# Reshaping a minibinder against a Thermococcus nucleotidyl transferase domain

The surface covered by this binder had three parts: a helix rich in arginines and aromatic rings, a strand carrying an exposed aspartate, and a patch of leucines and tyrosines. It belonged to the polymerase nucleotidyl transferase domain-containing protein of Thermococcus barophilus.

Target sequence: MLEEVKRIILEESSKLGITVENVILFGSRARGNYRKDSDWDILIIVKEPLSRTEYRELWRRIYEKVELPADILIVSKKDFEKLKGLKGYVYYYASKEGVKI

Starting minibinder, 92 residues long: SKPREAQELMFDFLDAYLDKKDIPQAKKIMAKAKDPNVRKMMQIMIKNFGNDKAVSKELQKLHKKAANDPTAQSVMLMVVATTTGKLFFANQ

Structure prediction before any mutation:
């Protein structure tokens, strides 16, 4: 299941020339404290910042192929490292409780 | 899902707001926002058009208020990621 999600992410990123550094599952599914209808919170860490056009295109391609009820978020490595220390931001929770997949 | 729909709408909003600088179109897109915090993000950007420091200050206040709104949090992250933080952190 998550192996297929990771495969889709890597494949679609590669088609667009986008280098993925990590794929992180976070939120209730990563904690094991989830409702049956909870989304799968997925953070994709990419090497370089994406333009809005590149972000939207990769994001749409992944949503179209992933069969989970997923919330897909994409961030550059630099922005992730800068922002993961800011308590109250999604980056903080992904860094604290996230599971690499 | 609600985060997916809200992000699609914010993409359209940012195209109008940043690329075209078409405030009337940005207002039409804002009217479609179902999440009140996402709508407030758009209101902040429209009200402070041309003043990125003011946008940044108000978005950071909204981020704290909307801590329990996962839809708004996802949209805010997308705005940070696609503007390299310029709108969200311009006052820093």

Every structure and every effect on binding that I describe came from computation, and none was measured.

Binder helix 1 lay along target R52, Y55, R56, W59 and R60, with its beginning near target D71. Helices 4 and 5 and the following loop reached toward target L73, Y89 and Y91. A script chose the mutations, and each mutant was built from and compared with the best design so far, which I call the reference.

## P3K

Binder P3 rested against target D71. Changing it to lysine left the predicted stability of the complex about the same, so proline stayed. The lysine formed a salt bridge with target D39, but contacts around target Y91 also shifted, perhaps offsetting any gain.

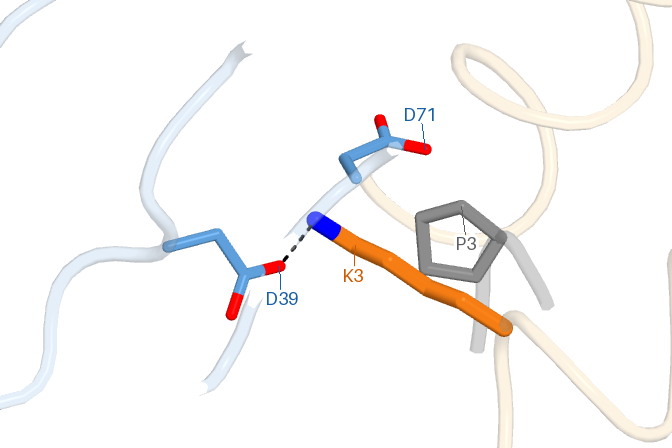
P3K beside target D39 and D71, with the old side chain gray, the new one orange and target residues blue, as in all close-ups. These views use one predicted model apiece and draw its polar contacts as dashes; the text counts only contacts that most of the models share.

## E8Y

Binder E8 formed salt bridges with target R56 and R60 and leaned on W59. According to the model, tyrosine here likely diminished binding greatly, and it was dropped. No reliable bound arrangement emerged, so I can only suggest that the ring fitted poorly among those large side chains.

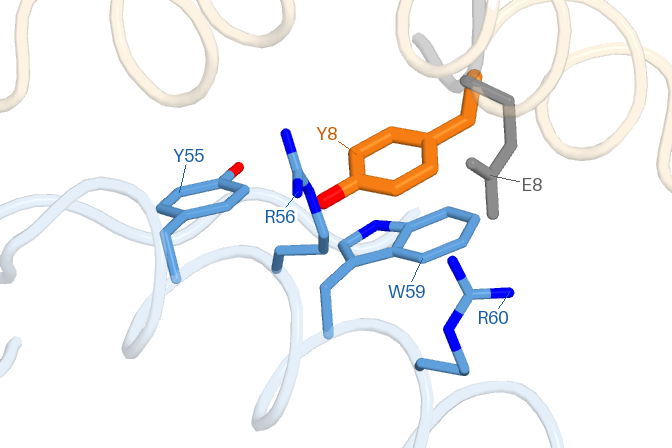
E8Y with target Y55, R56, W59 and R60.

## F11W

Binder F11 nestled among target R52, Y55, R56 and W59. Against the reference, tryptophan was computed to be negative for binding and was not kept. It lost contact with target W59, and binder D15 lost its bridge to target R52, suggesting that the larger ring did not suit the site.

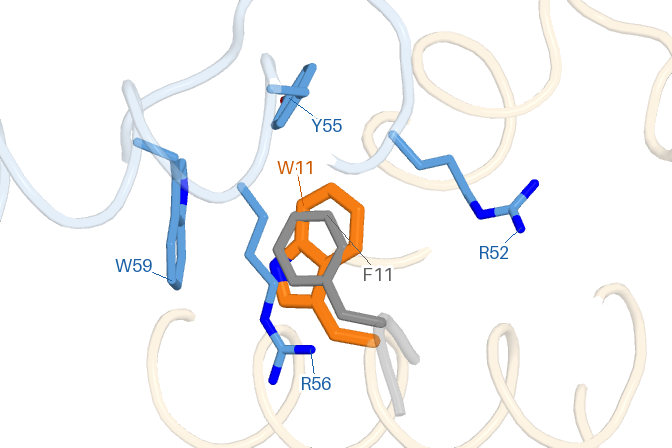
F11W among target R52, Y55, R56 and W59.

## H63R + L77N

In helix 4, binder H63 hydrogen-bonded to the backbone of target G88 and touched Y89; in helix 5, binder L77 lay against target L73 and Y91. Together the mutations stabilized the modelled complex, and this mutant became the reference.

Arginine kept the histidine's contacts, while asparagine touched target L73 and V90 and made a backbone hydrogen bond with Y91. Binder V80 and T84 gained contacts, whereas binder P3, Q7 and A81 lost some. The new hydrogen bond may have helped, but neither mutation was tested alone.

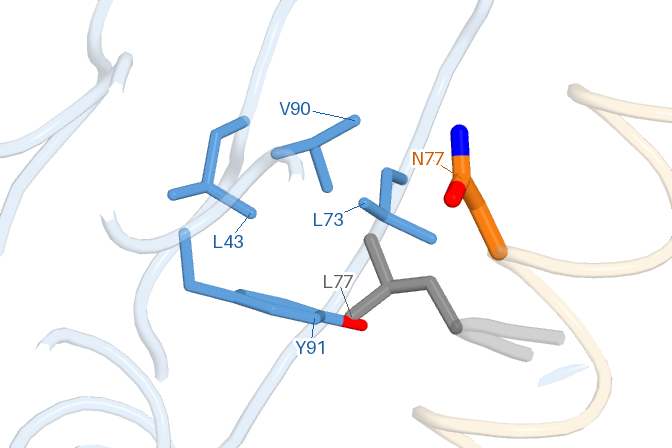
L77N with target L43, L73, V90 and Y91.

## T82N

Binder T82, in helix 5, sat against target R52 and Y55. The model indicated that asparagine likely had little effect on binding, so threonine stayed. Asparagine held on to target Y55 alone, and small gains elsewhere may have compensated.

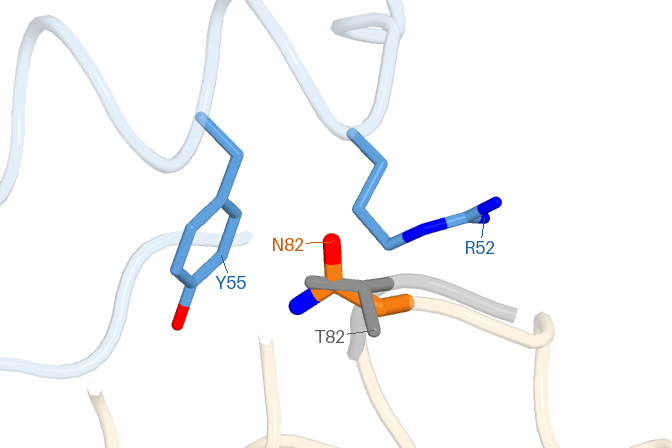
T82N beside target R52 and Y55.

## L14V

Back in helix 1, binder L14 pressed against target R52. Valine's computed effect was strongly negative for binding, and the reference stood. The model could not place this mutant with confidence. Valine is shorter and less suited to helices, and either property might have mattered.

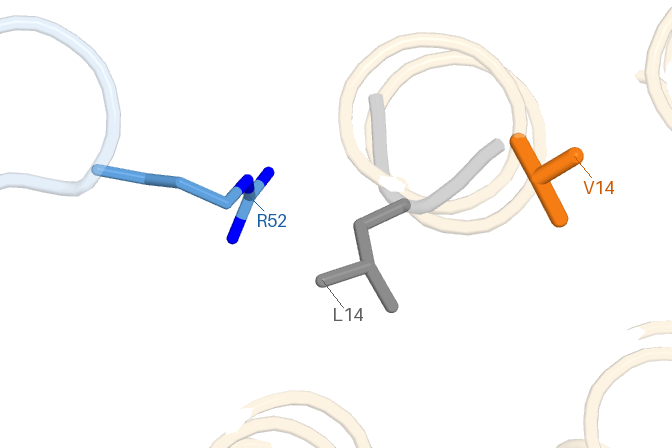
L14V near target R52, with the mutant laid onto the earlier design's pose.

## R4E

Binder R4 lay against the rings of target W59 and Y63. Glutamate greatly destabilized the predicted complex and was discarded. There was no dependable structure to inspect, but a shorter, negative side chain would plausibly sit less well on aromatic faces than arginine.

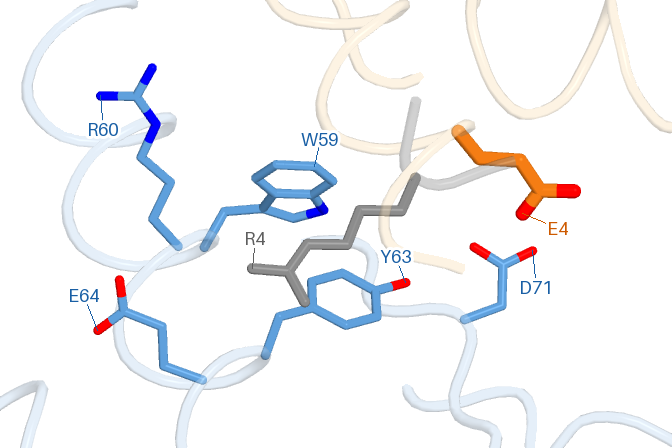
R4E laid onto the earlier design's pose, with target W59, R60, Y63, E64 and D71.

## D12M + T82D

Binder D12 formed a salt bridge with target R56, and binder T82 touched target R52 and Y55. By the model's account, this pair likely weakened binding severely, and it was rejected. No trustworthy placement was found. Losing the bridge or partly burying a new charge could each have been responsible.

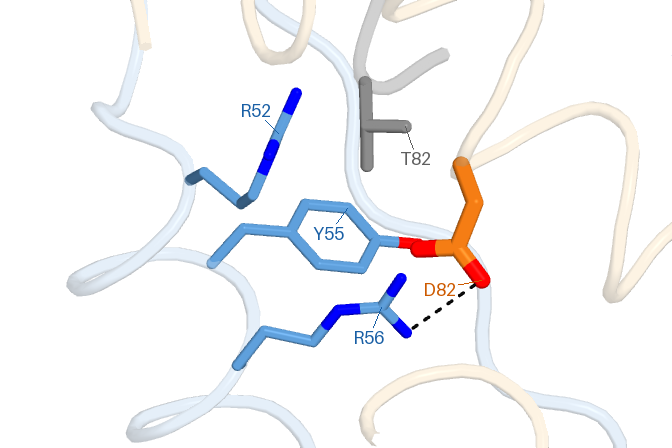
T82D with target R52, Y55 and R56.

## D19E

Binder D19, far along helix 1, paired with target R52. The computed comparison for glutamate was flat, so aspartate remained. The longer acid kept that bridge, which may have sufficed, although binder D15 lost its bridges to target R52 and R56.

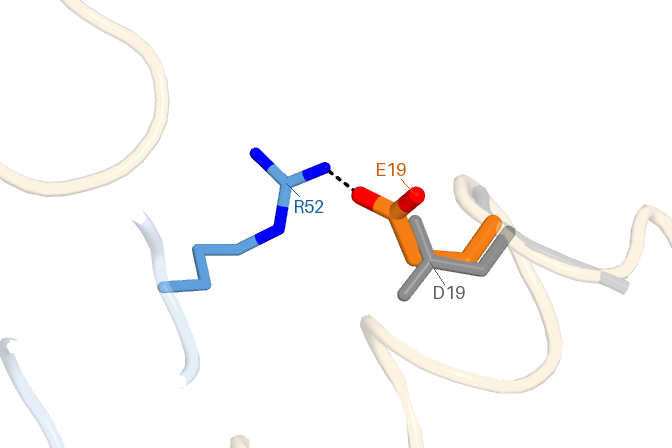
D19E beside target R52.

## D12S + L18Q

Binder D12 bridged to target R56, while binder L18 only grazed target R52. These mutations sharply destabilized the modelled complex and were dropped. Each new side chain scarcely reached its arginine, and binder D19 lost its bridge to target R52. Both mutants lacking D12 had now fared badly, which pointed to that acid, though each carried a second mutation.

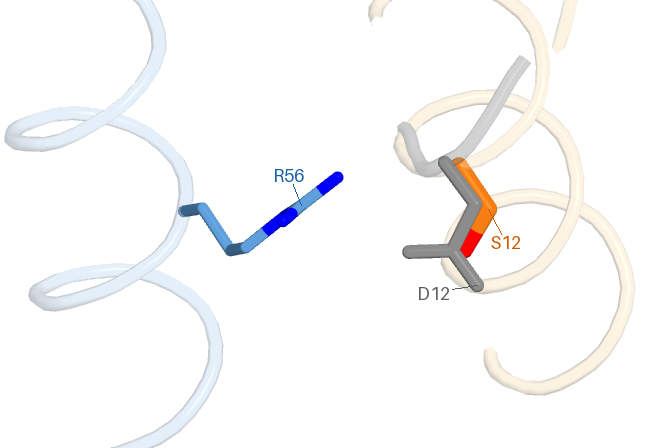
D12S beside target R56.

## F11L + L18V

Binder F11 touched target R52, Y55, R56 and W59, and binder L18 brushed target R52. The model suggested that these smaller residues likely diminished binding, so neither was kept. Both fell out of steady contact with target R52, and binder E8 and D19 lost bridges to target R56 and R52, respectively. Less bulk may have left the arginines poorly supported.

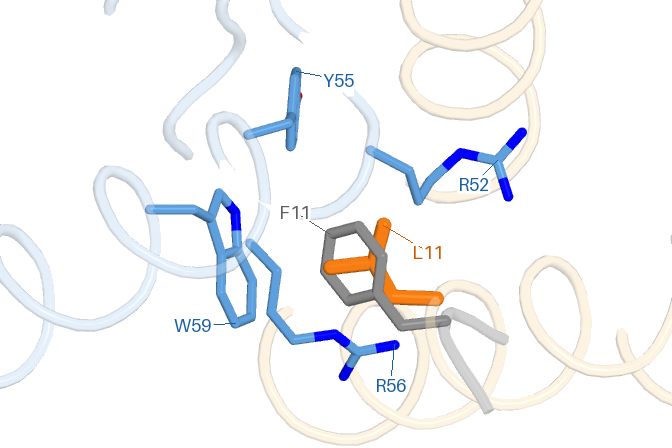
F11L among target R52, Y55, R56 and W59.

## T84S

Binder T84, in the loop after helix 5, rested on target D79. Serine was computed to be positive for binding, and this mutant became the reference. A hydrogen bond to target D79 replaced simple packing, with no contact changes elsewhere. Removing the methyl group probably let the hydroxyl turn toward the carboxylate.

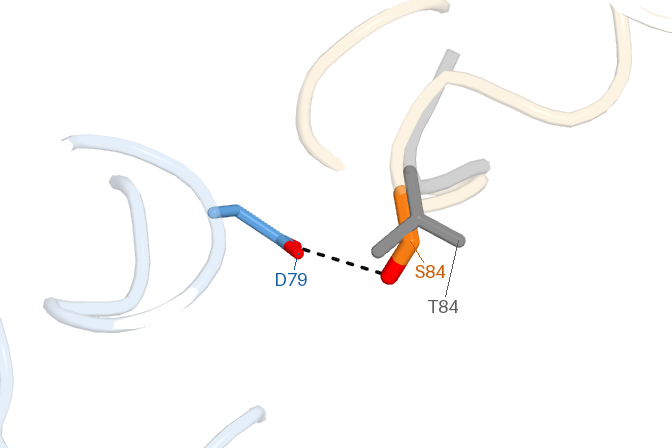
T84S beside target D79.

## P3K in the H63R + L77N + T84S background

In this reference, binder P3 only just reached target D39. Lysine stabilized the predicted complex and was carried forward. It now bridged to both target D39 and D71, where earlier it had bridged only to D39. That extra partner may explain why the same mutation fared differently in a different background.

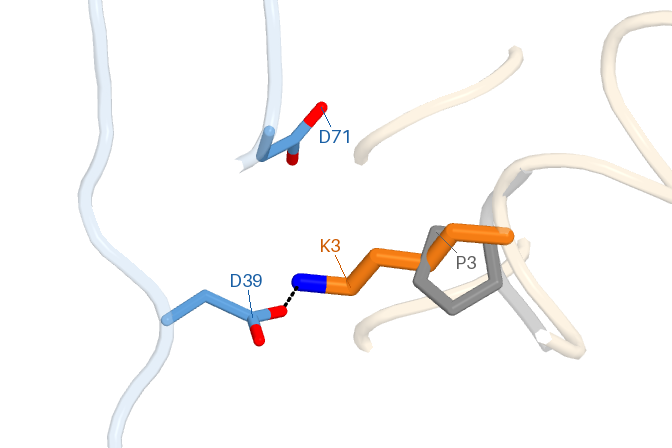
P3K with target D39 and D71.

## L14F

Binder L14 still leaned on target R52. In the model, phenylalanine likely made little difference to binding, so leucine stayed. The ring kept that contact, and binder L18 and T82 joined it as binder F11 withdrew from the arginine. Another large hydrophobic residue could apparently do the same job.

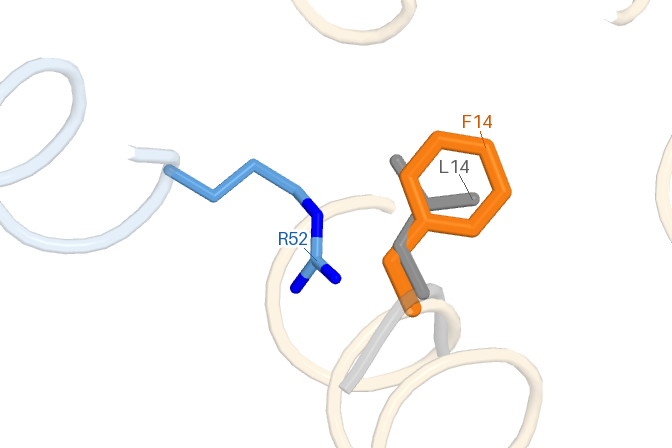
L14F beside target R52.

## F11Y + V80L

Binder F11 sat among target R52, Y55, R56 and W59, while binder V80, in helix 5, touched target L83 and Y91. The computed outcome was strongly negative for binding, and the pair was discarded.

Tyrosine kept only target Y55 and R56, leucine traded target L83 for Y89, and binder D15 lost its salt bridges. The added hydroxyl may have displaced the ring, but V80L could have shared the blame.

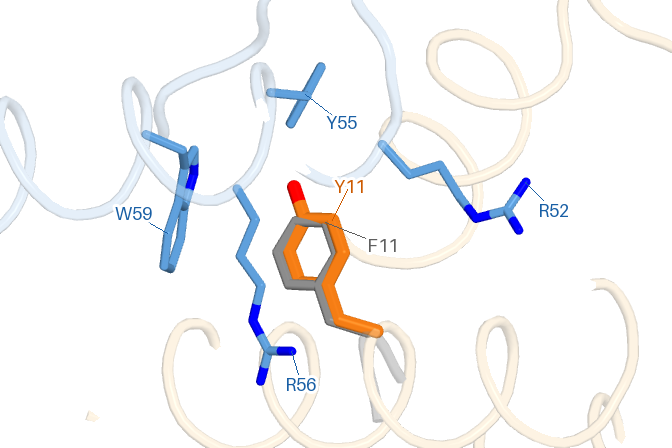
F11Y among target R52, Y55, R56 and W59.

## L14K

Here lysine replaced binder L14 and its nonpolar contact with target R52. The modelled complex was greatly destabilized, and the reference stood. Lysine found no steady partner, and contacts shifted along helix 1, bringing binder R4 close to target R60. Repulsion between the lysine and target R52 was a plausible cause.

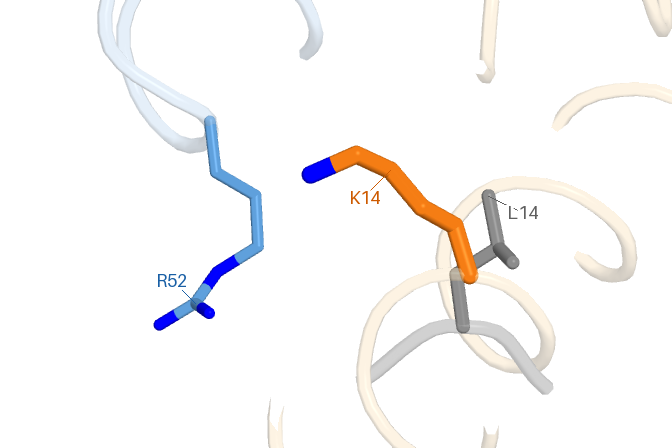
L14K beside target R52.

## E8K

Binder E8 bridged to target R56 and R60, made a backbone hydrogen bond with R56 and touched W59. From the model's prediction, lysine likely reduced binding a great deal, so it was rejected. It lay against target W59 and Y63, while binder F11, L14 and D15 lost contacts with target R52. The arginines probably repelled it, unsettling the helix.

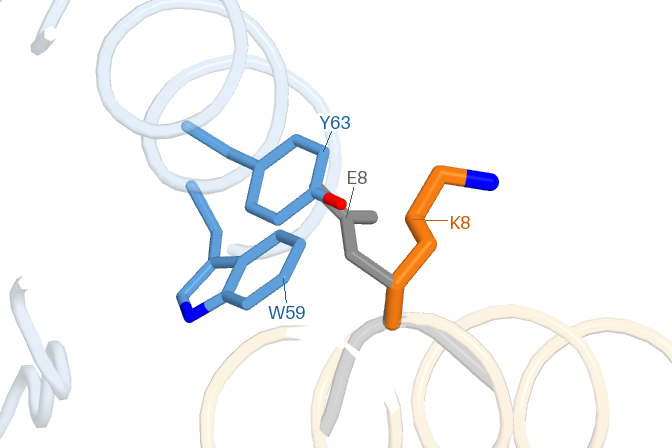
E8K with target W59 and Y63, the old binder laid onto the new pose.

## E8Q

Glutamine replaced the same binder glutamate, the partner of target R56, R60 and W59. Compared with the reference, computed binding was flat, and glutamate stayed. Glutamine kept only the contact with target W59, so those salt bridges seemed dispensable here. Set beside tyrosine and lysine, this suggested that added bulk or positive charge cost more than losing the acid.

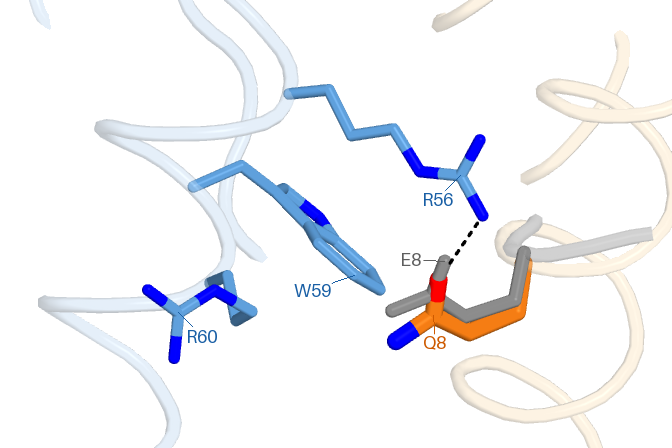
E8Q with target R56, W59 and R60.

## Q60M + S74E

Binder Q60, in helix 4, skimmed target Y89, and binder S74, in helix 5, hydrogen-bonded to target D71. The pair destabilized the predicted complex and was not kept. Methionine remained peripheral, while glutamate lost the hydrogen bond and brought its charge near target D41 and D71. Repulsion seemed the likelier cause, although the mutations were not separated.

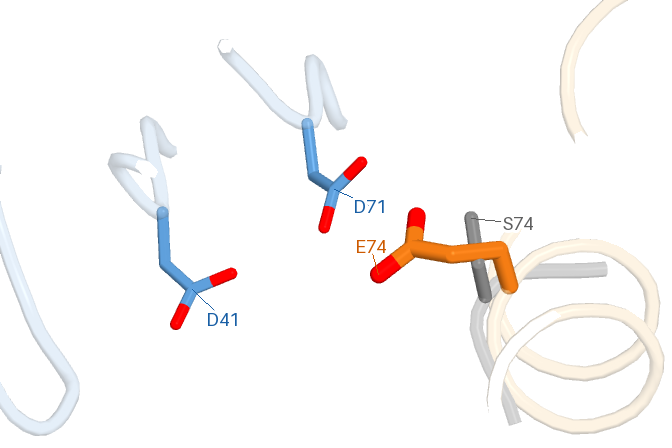
S74E beside target D41 and D71.

## P3K + H63R + L77N + T84S

The best design overall carried these four mutations. It was predicted to bind far better than the starting design, with a confidently modelled interface.

Final sequence: SKKREAQELMFDFLDAYLDKKDIPQAKKIMAKAKDPNVRKMMQIMIKNFGNDKAVSKELQKLRKKAANDPTAQSVMNMVVATTSGKLFFANQ

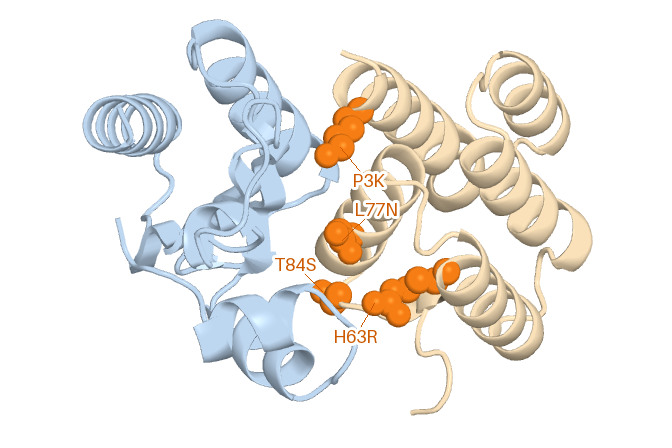
The whole final complex, with the target pale blue, the binder pale orange and side chains that differ from the start as orange spheres.

So what did this target want? Along its arginine-rich helix, the predictions favored a binder with phenylalanine at 11, leucine or phenylalanine at 14, and arginine at 4 against target W59 and Y63. Binder acids at 12, 15 and 19 met the target's arginines, though none was removed in isolation, and position 8 accepted glutamate or glutamine.

Near the target's aspartates, the predictions favored positive charge or a small hydrogen-bond donor: lysine at binder position 3, once it could reach both target D39 and D71, serine at 84, and probably serine at 74. Over the tyrosine patch, they favored binder R63 and N77 as a pair.

The predictions argued against lysine at binder position 8 or 14, tyrosine at 8, valine at 14, glutamate at 4 and tryptophan at 11. With less certainty, because the mutations came in pairs, they also argued against leucine or tyrosine at 11, removing the acid at 12, and placing an acid at 74.